# Mutating a helical minibinder against a ubiquitin-like domain

The target is a ubiquitin-like domain-containing protein from Saprolegniaceae, and the starting design is an 85-residue minibinder.

Target sequence: MEKLQLAIPTTRDVPDEESKVDDARRLQEEDIDIVFELPDGSEVQEKFKKGQTIAVLKSYLSMEFDLPMESLKLLHRDTTLIDPYTITDYPDLEALDHVRLRVKQSRK

Starting design: SPEMDRAFKRLRQILRLAEKKNPRLGHDLRSELYEFVAKYGQGKKMFVHLLEAIEETLYEYGMPEIAEKVRELIKVVEEMVARDQ

Predicted starting complex, target first:
């Protein structure tokens, strides 16, 4: 009864019918702290959901640091991360709570 | 569009004020803005809907002064929508 210590409406009484969907949803809602190594050599850290796409990461960088989204490349090690994919779509990222990504900006 | 760039930056400023009072809420609302841009770009009508949802959330969390700043921005973006018609 430990996970029922709070009074919750009866909607919680139907969790088993959604347990497999809820497991996948919970993986997508897990947090990951991302340290971005910016082109100028500085670093910034921000928290994201693992179900968010690479495009969302680029949107963050664009808004916070005035970096045009279309010019940005995000890399994990030497792998370029691709806009429509989520963090959970990359096996090397899915299990991490914390990751460093390099940010490159095209000038051409 | 430069006018939408300014509108997005204004919303970001407003959400930073909310983040100072409630860090988790403010972060979550900024994340909604990043999701919006990634999905809808600079769609003005859709942006009004986002702003209305943010305004309502800020009232629910007891930040009426910050919600009023969002209302002011709604009016600005609504004028942009009207000019496009």
């Amino acid at each position: 009864m430990e996970k029922l210590q709070l009074a919750i409406p009866t909607t919680r009484d139907v969790p088993d019918e959604e347990s497999k969907v809820d497991d996948a949803r919970r993986l997508q809602e897990e947090d990951i702290d991302i340290v971005f190594e910016l082109p100028d050599g500085s670093e910034v850290q921000e928290k994201f959901k693992k179900g968010q796409t690479i495009a969302v990461l680029k949107s963050y960088l664009s808004m916070e640091f005035d970096l045009p989204m279309e010019s940005l490349k995000l890399l994990h090690r030497d792998t370029t991360l691709i806009d429509p994919y989520t963090i959970t779509d990359y096996p090397d990222l899915e299990a991490l709570d914390h990751v460093r990504l390099r940010v490159k900006q095209s000038r051409k | 569009s430069p006018e939408m760039d300014r509108a997005f930056k204004r919303l970001r400023q407003i959400l930073r004020l909310a983040e100072k009072k409630n860090p988790r809420l403010g972060h979550d609302l900024r994340s909604e803005l990043y999701e919006f841009v990634a999905k809808y770009g600079q769609g003005k009508k859709m942006f009004v809907h986002l702003l209305e949802a943010i305004e309502e959330t800020l009232y629910e969390y007891g930040m009426p002064e910050i919600a009023e700043k969002v209302r002011e921005l709604i009016k600005v973006v609504e004028e942009m929508v009207a000019r496009d018609q």

Every structure here, and every gain, loss or neutral effect, is a computational estimate rather than a measurement.

The binder lays helix 2 across the target. Its H27 and R30 meet a target strand at E46 and K47, while its L33, Y34, V37 and A38 rest along the target helix spanning A55 to E64. From helix 1, F8 touches target M63, and R12 and R16 form salt bridges with target E64. Each round mutates the parent, meaning the best design so far.

## Round 1: D28→A

D28, in helix 2, has no stable contact with the target. Our model suggests that alanine leaves recognition essentially unaffected. A28 rests against target P9 without evident benefit, and the parent stays.

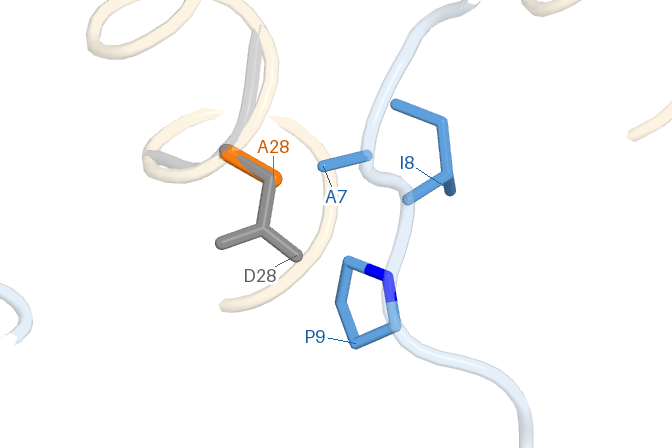
D28→A beside target A7, I8 and P9, with the old side chain gray, the new one orange and target residues blue. The close-ups each come from a single predicted structure, whose polar contacts are dashed; the text counts only contacts that most of the models share.

## Round 2: H27→Q

H27, in helix 2, hydrogen-bonds to target E46 and to the backbone of target K47, against which it also packs. With glutamine, predicted binding weakens, and the binder cannot be placed reliably. Glutamine can hydrogen-bond too, but probably misses the geometry of the ring. H27 stays.

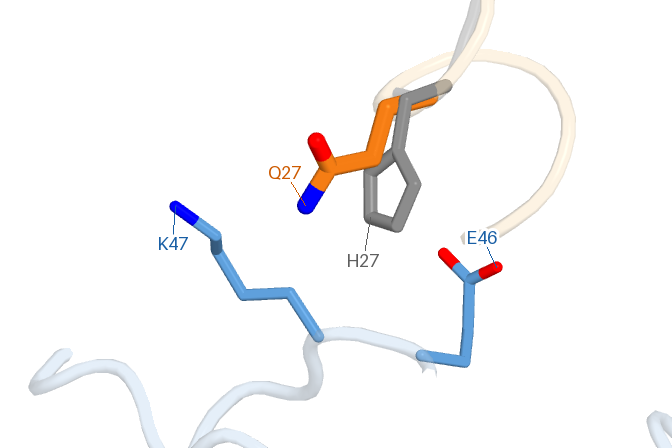
H27→Q beside target E46 and K47.

## Round 3: R30→G + Y34→L

In helix 2, R30 forms a salt bridge with target E46. Y34 packs against target Y60 and M63, hydrogen-bonds to target E64 and shares a backbone hydrogen bond with target S59. This variant is predicted to fall far short of the parent and is dropped. No dependable pose emerges. Lost charge, lost aromatic packing and a more flexible helix could all contribute.

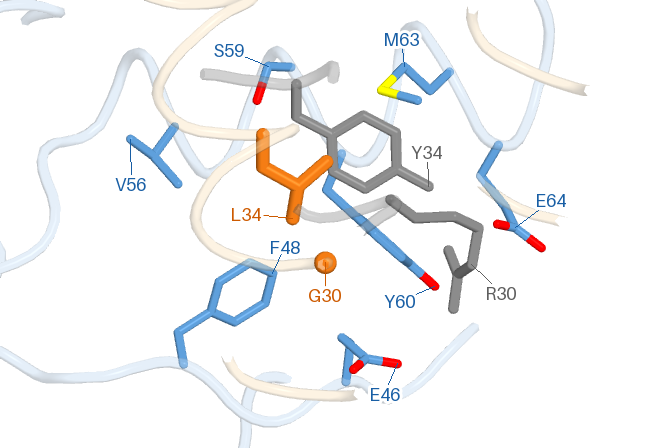
R30→G + Y34→L with target residues including E46, Y60, M63 and E64.

## Round 4: R30→E

This mutation reverses the charge that pairs with target E46. Our model suggests that it hinders recognition. The pose is uncertain, but repulsion between two carboxylates is a plausible cause. R30 stays.

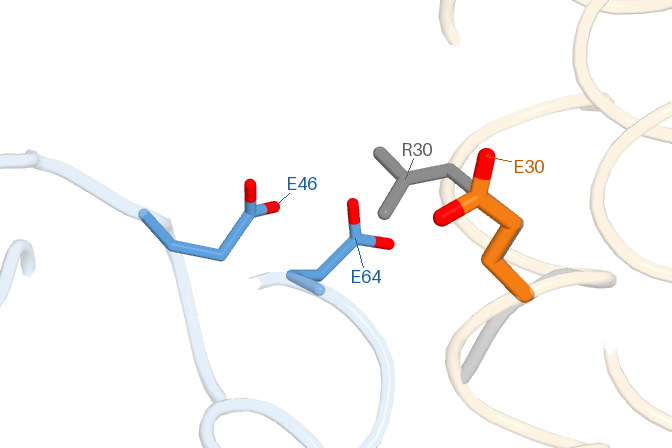
R30→E beside target E46 and E64.

## Round 5: A53→L

A53, in helix 3, makes no consistent target contact. With leucine, predicted binding holds steady. L53 reaches target L4 and L6, but the added packing brings no net gain, so alanine remains.

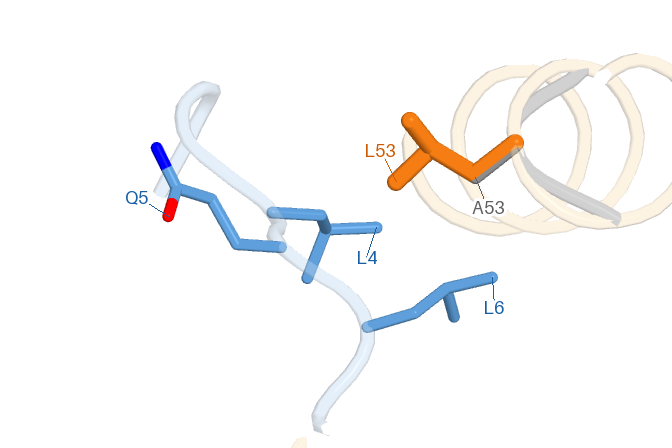
A53→L beside target L4, Q5 and L6.

## Round 6: T57→V

T57, also in helix 3, has no regular partner on the target. The valine variant roughly matches the parent in computed binding and is not kept. V57 finds no partner either, although binder F36 now touches target L4.

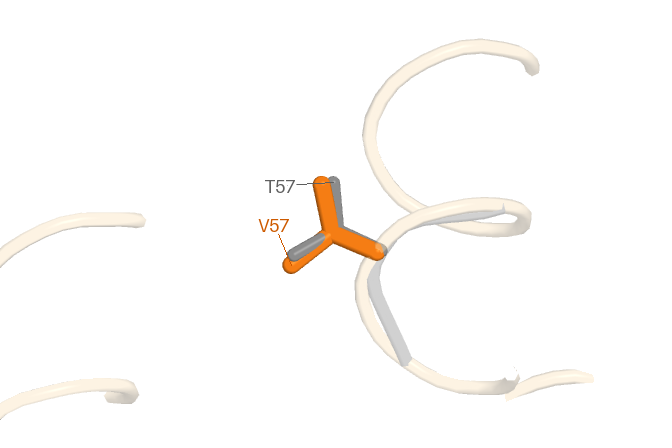
T57→V, with no target residue near enough to draw.

## Round 7: Y34→R

Arginine replaces the ring that lies against target Y60 and M63. Our model suggests that this severely hinders recognition, and it gives no reliable pose. Although arginine might pair with target E64, a flexible, charged chain is probably a poor substitute for aromatic packing. Y34 stays.

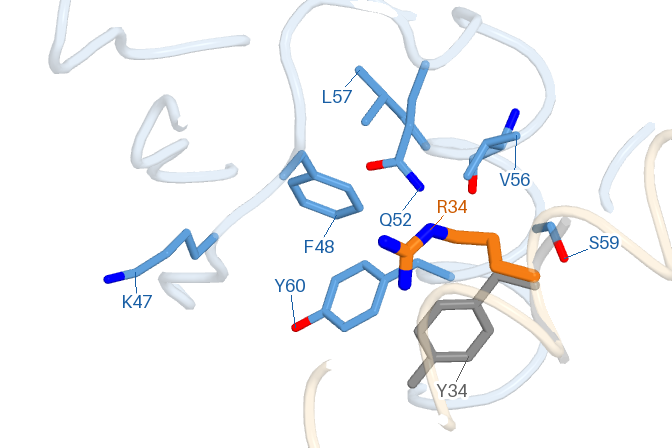
Y34→R with target residues including F48, V56, S59 and Y60.

## Round 8: Y34→M

The same tyrosine now becomes methionine, which is hydrophobic but has neither ring nor hydroxyl. With this mutation, predicted binding weakens sharply, and the binder's placement is unresolved. Hydrophobicity alone seems insufficient: tyrosine's shape, its hydrogen bond to target E64, or both may matter. The parent stands.

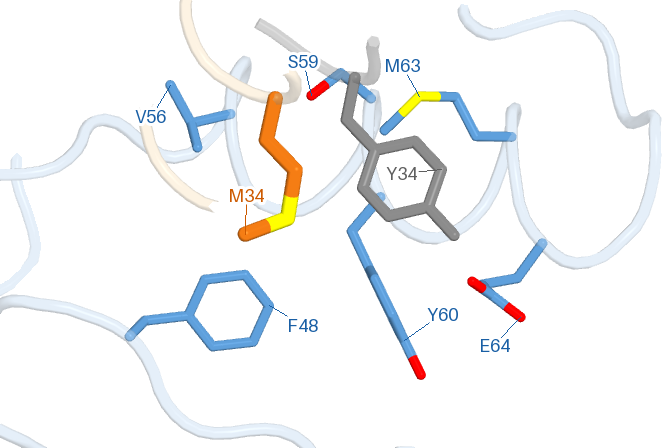
Y34→M with target residues including Y60, M63 and E64.

## Round 9: E32→K

E32, in helix 2, has no persistent target contact. The lysine variant is predicted to bind about as well as the parent. The pose shifts, but K32 gains no lasting partner, and glutamate is retained.

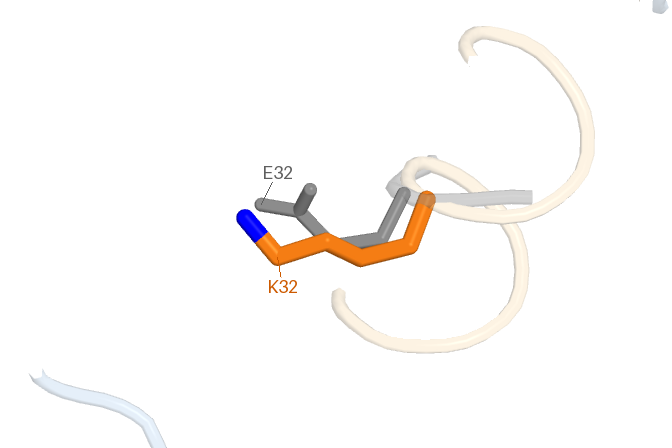
E32→K, with no target residue near enough to draw.

## Round 10: Y34→M + A38→E

Y34 contacts the target helix around Y60, and A38, a turn further along helix 2, fits against target A55 and V56. Our model suggests that the pair greatly hinders recognition, leaving no trustworthy pose. Neither mutation is kept. A charge may suit that nonpolar patch poorly, but Y34→M is very damaging alone, so the effect of A38→E is unknown.

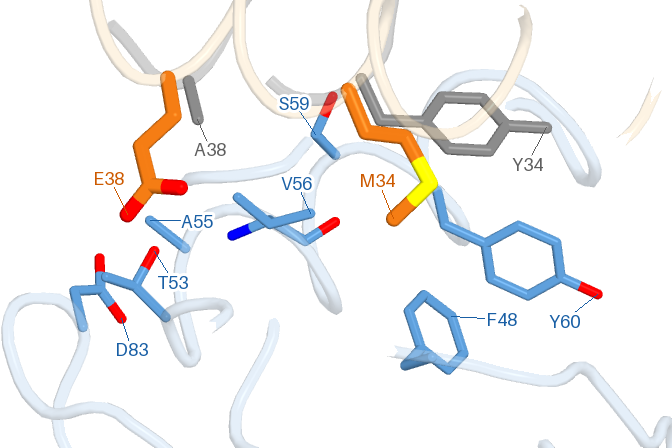
Y34→M + A38→E with target residues including A55, V56 and Y60.

## Round 11: S31→M

S31, in helix 2, hydrogen-bonds to target Q52. With methionine, predicted binding improves. M31 gives up that bond and packs against target E46 and F48. Covering nonpolar surface is probably worth more here than a small polar contact that competes with water. This design becomes the parent.

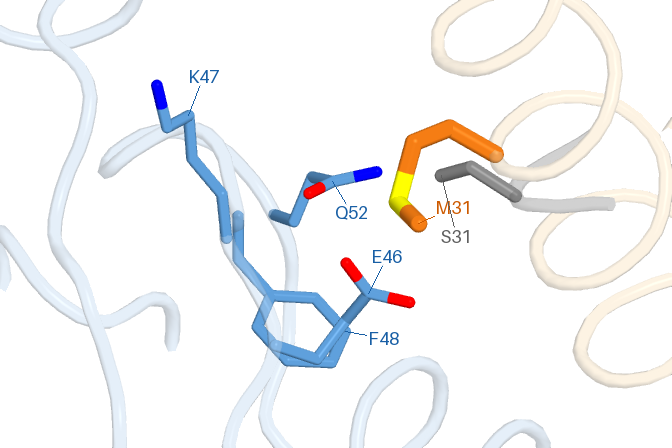
S31→M beside target E46, K47, F48 and Q52.

## Round 12: M31→P

Proline replaces the methionine now lying against target E46 and F48. This variant falls far below the parent in modelled binding and cannot be positioned with confidence. Proline lacks a backbone amide hydrogen, so it likely distorts helix 2 as well as removing the packing. M31 stays.

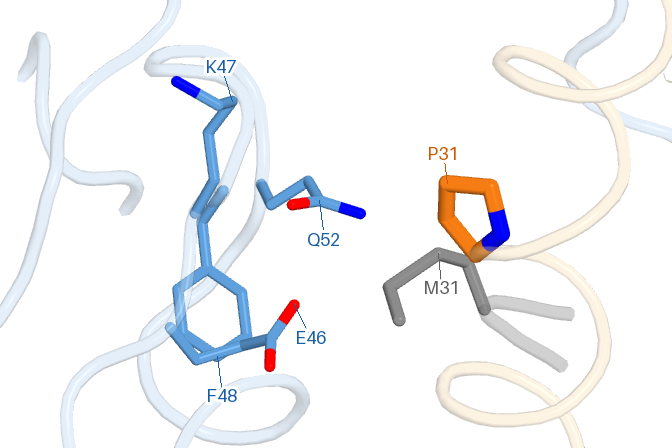
M31→P beside target E46, K47, F48 and Q52.

## Round 13: V37→G + H49→Q

In the parent, V37 of helix 2 presses against target S59 and M63, while H49 of helix 3 has no stable contact. Our model suggests that the pair greatly enhances recognition, and both mutations enter the parent.

G37 only grazes target S59 and M63, and Q49 hydrogen-bonds to the backbone of target L4. Elsewhere in the binder, R12 gains packing with target M63, A53 meets target L6, and E32 hydrogen-bonds to the backbone of target A7. Removing valine's bulk may let the binder settle closer while glutamine holds the target's N-terminal loop, but neither mutation can be credited alone.

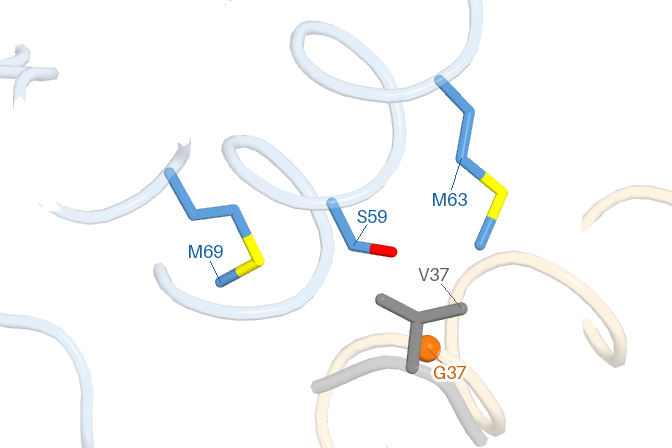
V37→G beside target S59, M63 and M69.

## Round 14: A53→L

The mutation from round 5 returns, with A53 now touching target L6. With leucine, predicted binding weakens. L53 again reaches target L4 and L6, but binder R12 loses its packing with target M63, and binder Y61 loses target I8. Bulk that was tolerated when this position had room probably now disturbs a closer fit. A53 stays.

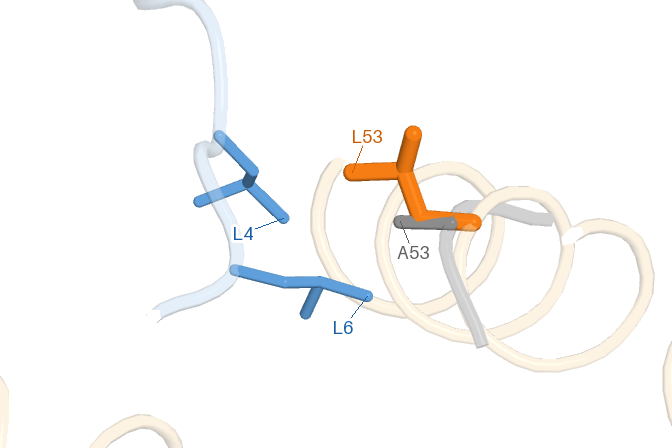
A53→L beside target L4 and L6.

## Round 15: E56→D

E56, in helix 3, just brushes target K3. The aspartate variant is about level with the parent in predicted binding and is not adopted. The shorter side chain loses that marginal contact, while binder M46 picks up target L4. Position 56 appears peripheral.

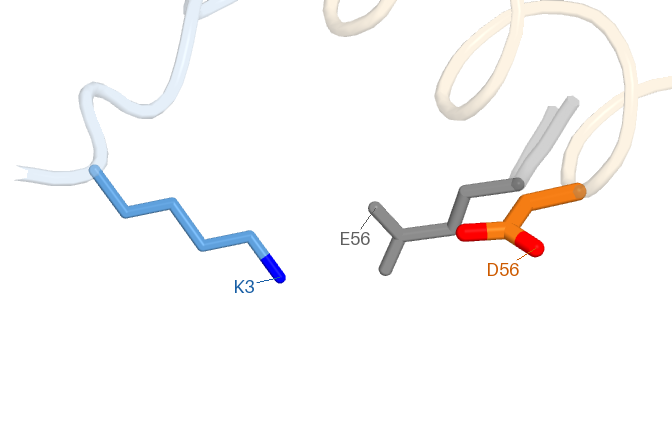
E56→D beside target K3.

## Round 16: D28→F + G37→V

D28 lightly touches target I8, P9 and K49, and G37 skims target S59 and M63. Our model suggests that these mutations strongly hinder recognition, so both are dropped.

F28 finds no stable partner, and V37 again packs against target S59 and M63. Binder R12 and L50 lose their packing with target M63 and L4 respectively, and binder E32 loses its bond to target A7. This fits the idea that valine props the interface apart, although phenylalanine may share the blame.

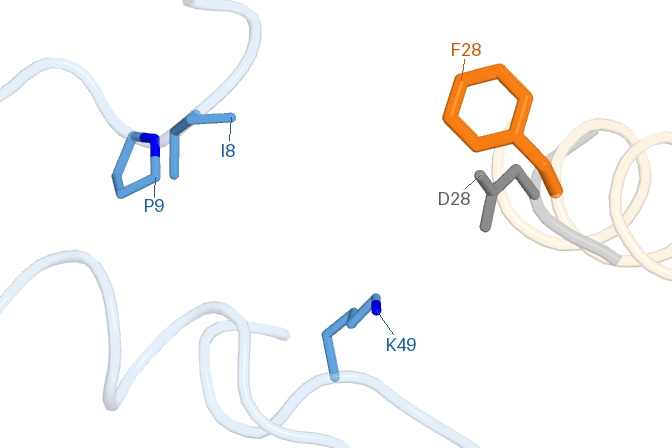
D28→F beside target I8, P9 and K49.

## Round 17: R12→K + H27→R

R12 packs against target M63 and E64, hydrogen-bonding to the backbone of the first and forming a salt bridge with the second. H27 holds target E46 and K47. With both mutations, predicted binding weakens greatly, and the parent stands.

K12 keeps the polar contacts but loses the packing. R27 keeps the contacts with target K47 and forms a salt bridge with target E46. Binder M46 gains target L4, while binder Y61 loses target I8. Side-chain shape may matter beyond charge, but these modest changes do not fully explain so large a loss or show which mutation causes it.

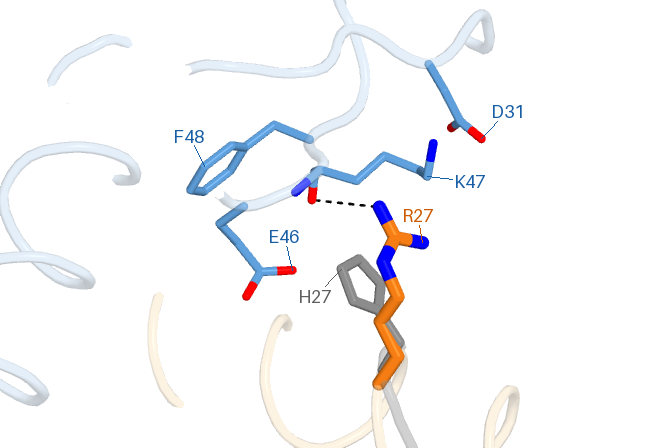
H27→R beside target D31, E46, K47 and F48.

## The final design: S31→M + V37→G + H49→Q

The best design comes from round 13. It is predicted to bind far better than the start, and its interface is modelled with confidence.

Final sequence: SPEMDRAFKRLRQILRLAEKKNPRLGHDLRMELYEFGAKYGQGKKMFVQLLEAIEETLYEYGMPEIAEKVRELIKVVEEMVARDQ

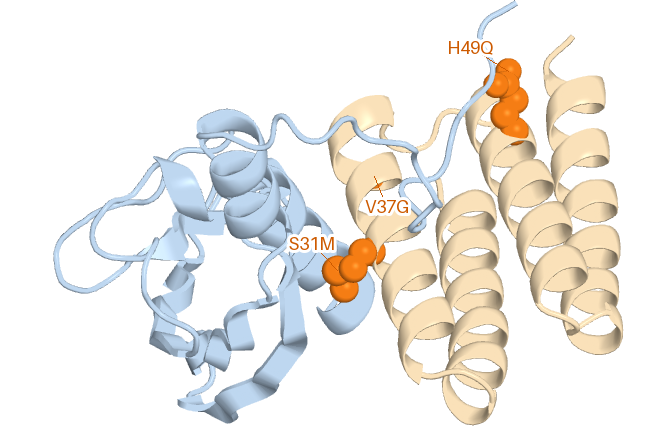
The final complex, with the target pale blue, the binder pale orange and the changes S31→M + V37→G + H49→Q as orange spheres.

## What this target wants from a binder

The predictions favor an intact helix 2 with tyrosine at 34 against target Y60, M63 and E64. Facing the target strand from E46 to F48, they favor histidine at 27, a positive side chain at 30 and a long hydrophobic one, methionine, at 31. In helix 1, the best design keeps F8, R12 and R16 around target M63 and E64.

They also favor glycine at 37 together with glutamine at 49, and in that setting a small residue at 53. This arrangement lets binder E32, Q49, L50, A53 and Y61 engage the target loop from L4 to I8.

The predictions argue against replacing Y34, or placing glutamine at 27, an acid at 30, proline at 31 or extra bulk at 53 once it meets the target. The pairs D28→F + G37→V and R12→K + H27→R are also disfavored. An added contact need not improve predicted binding, so each mutation should be judged by its effect on the whole interface.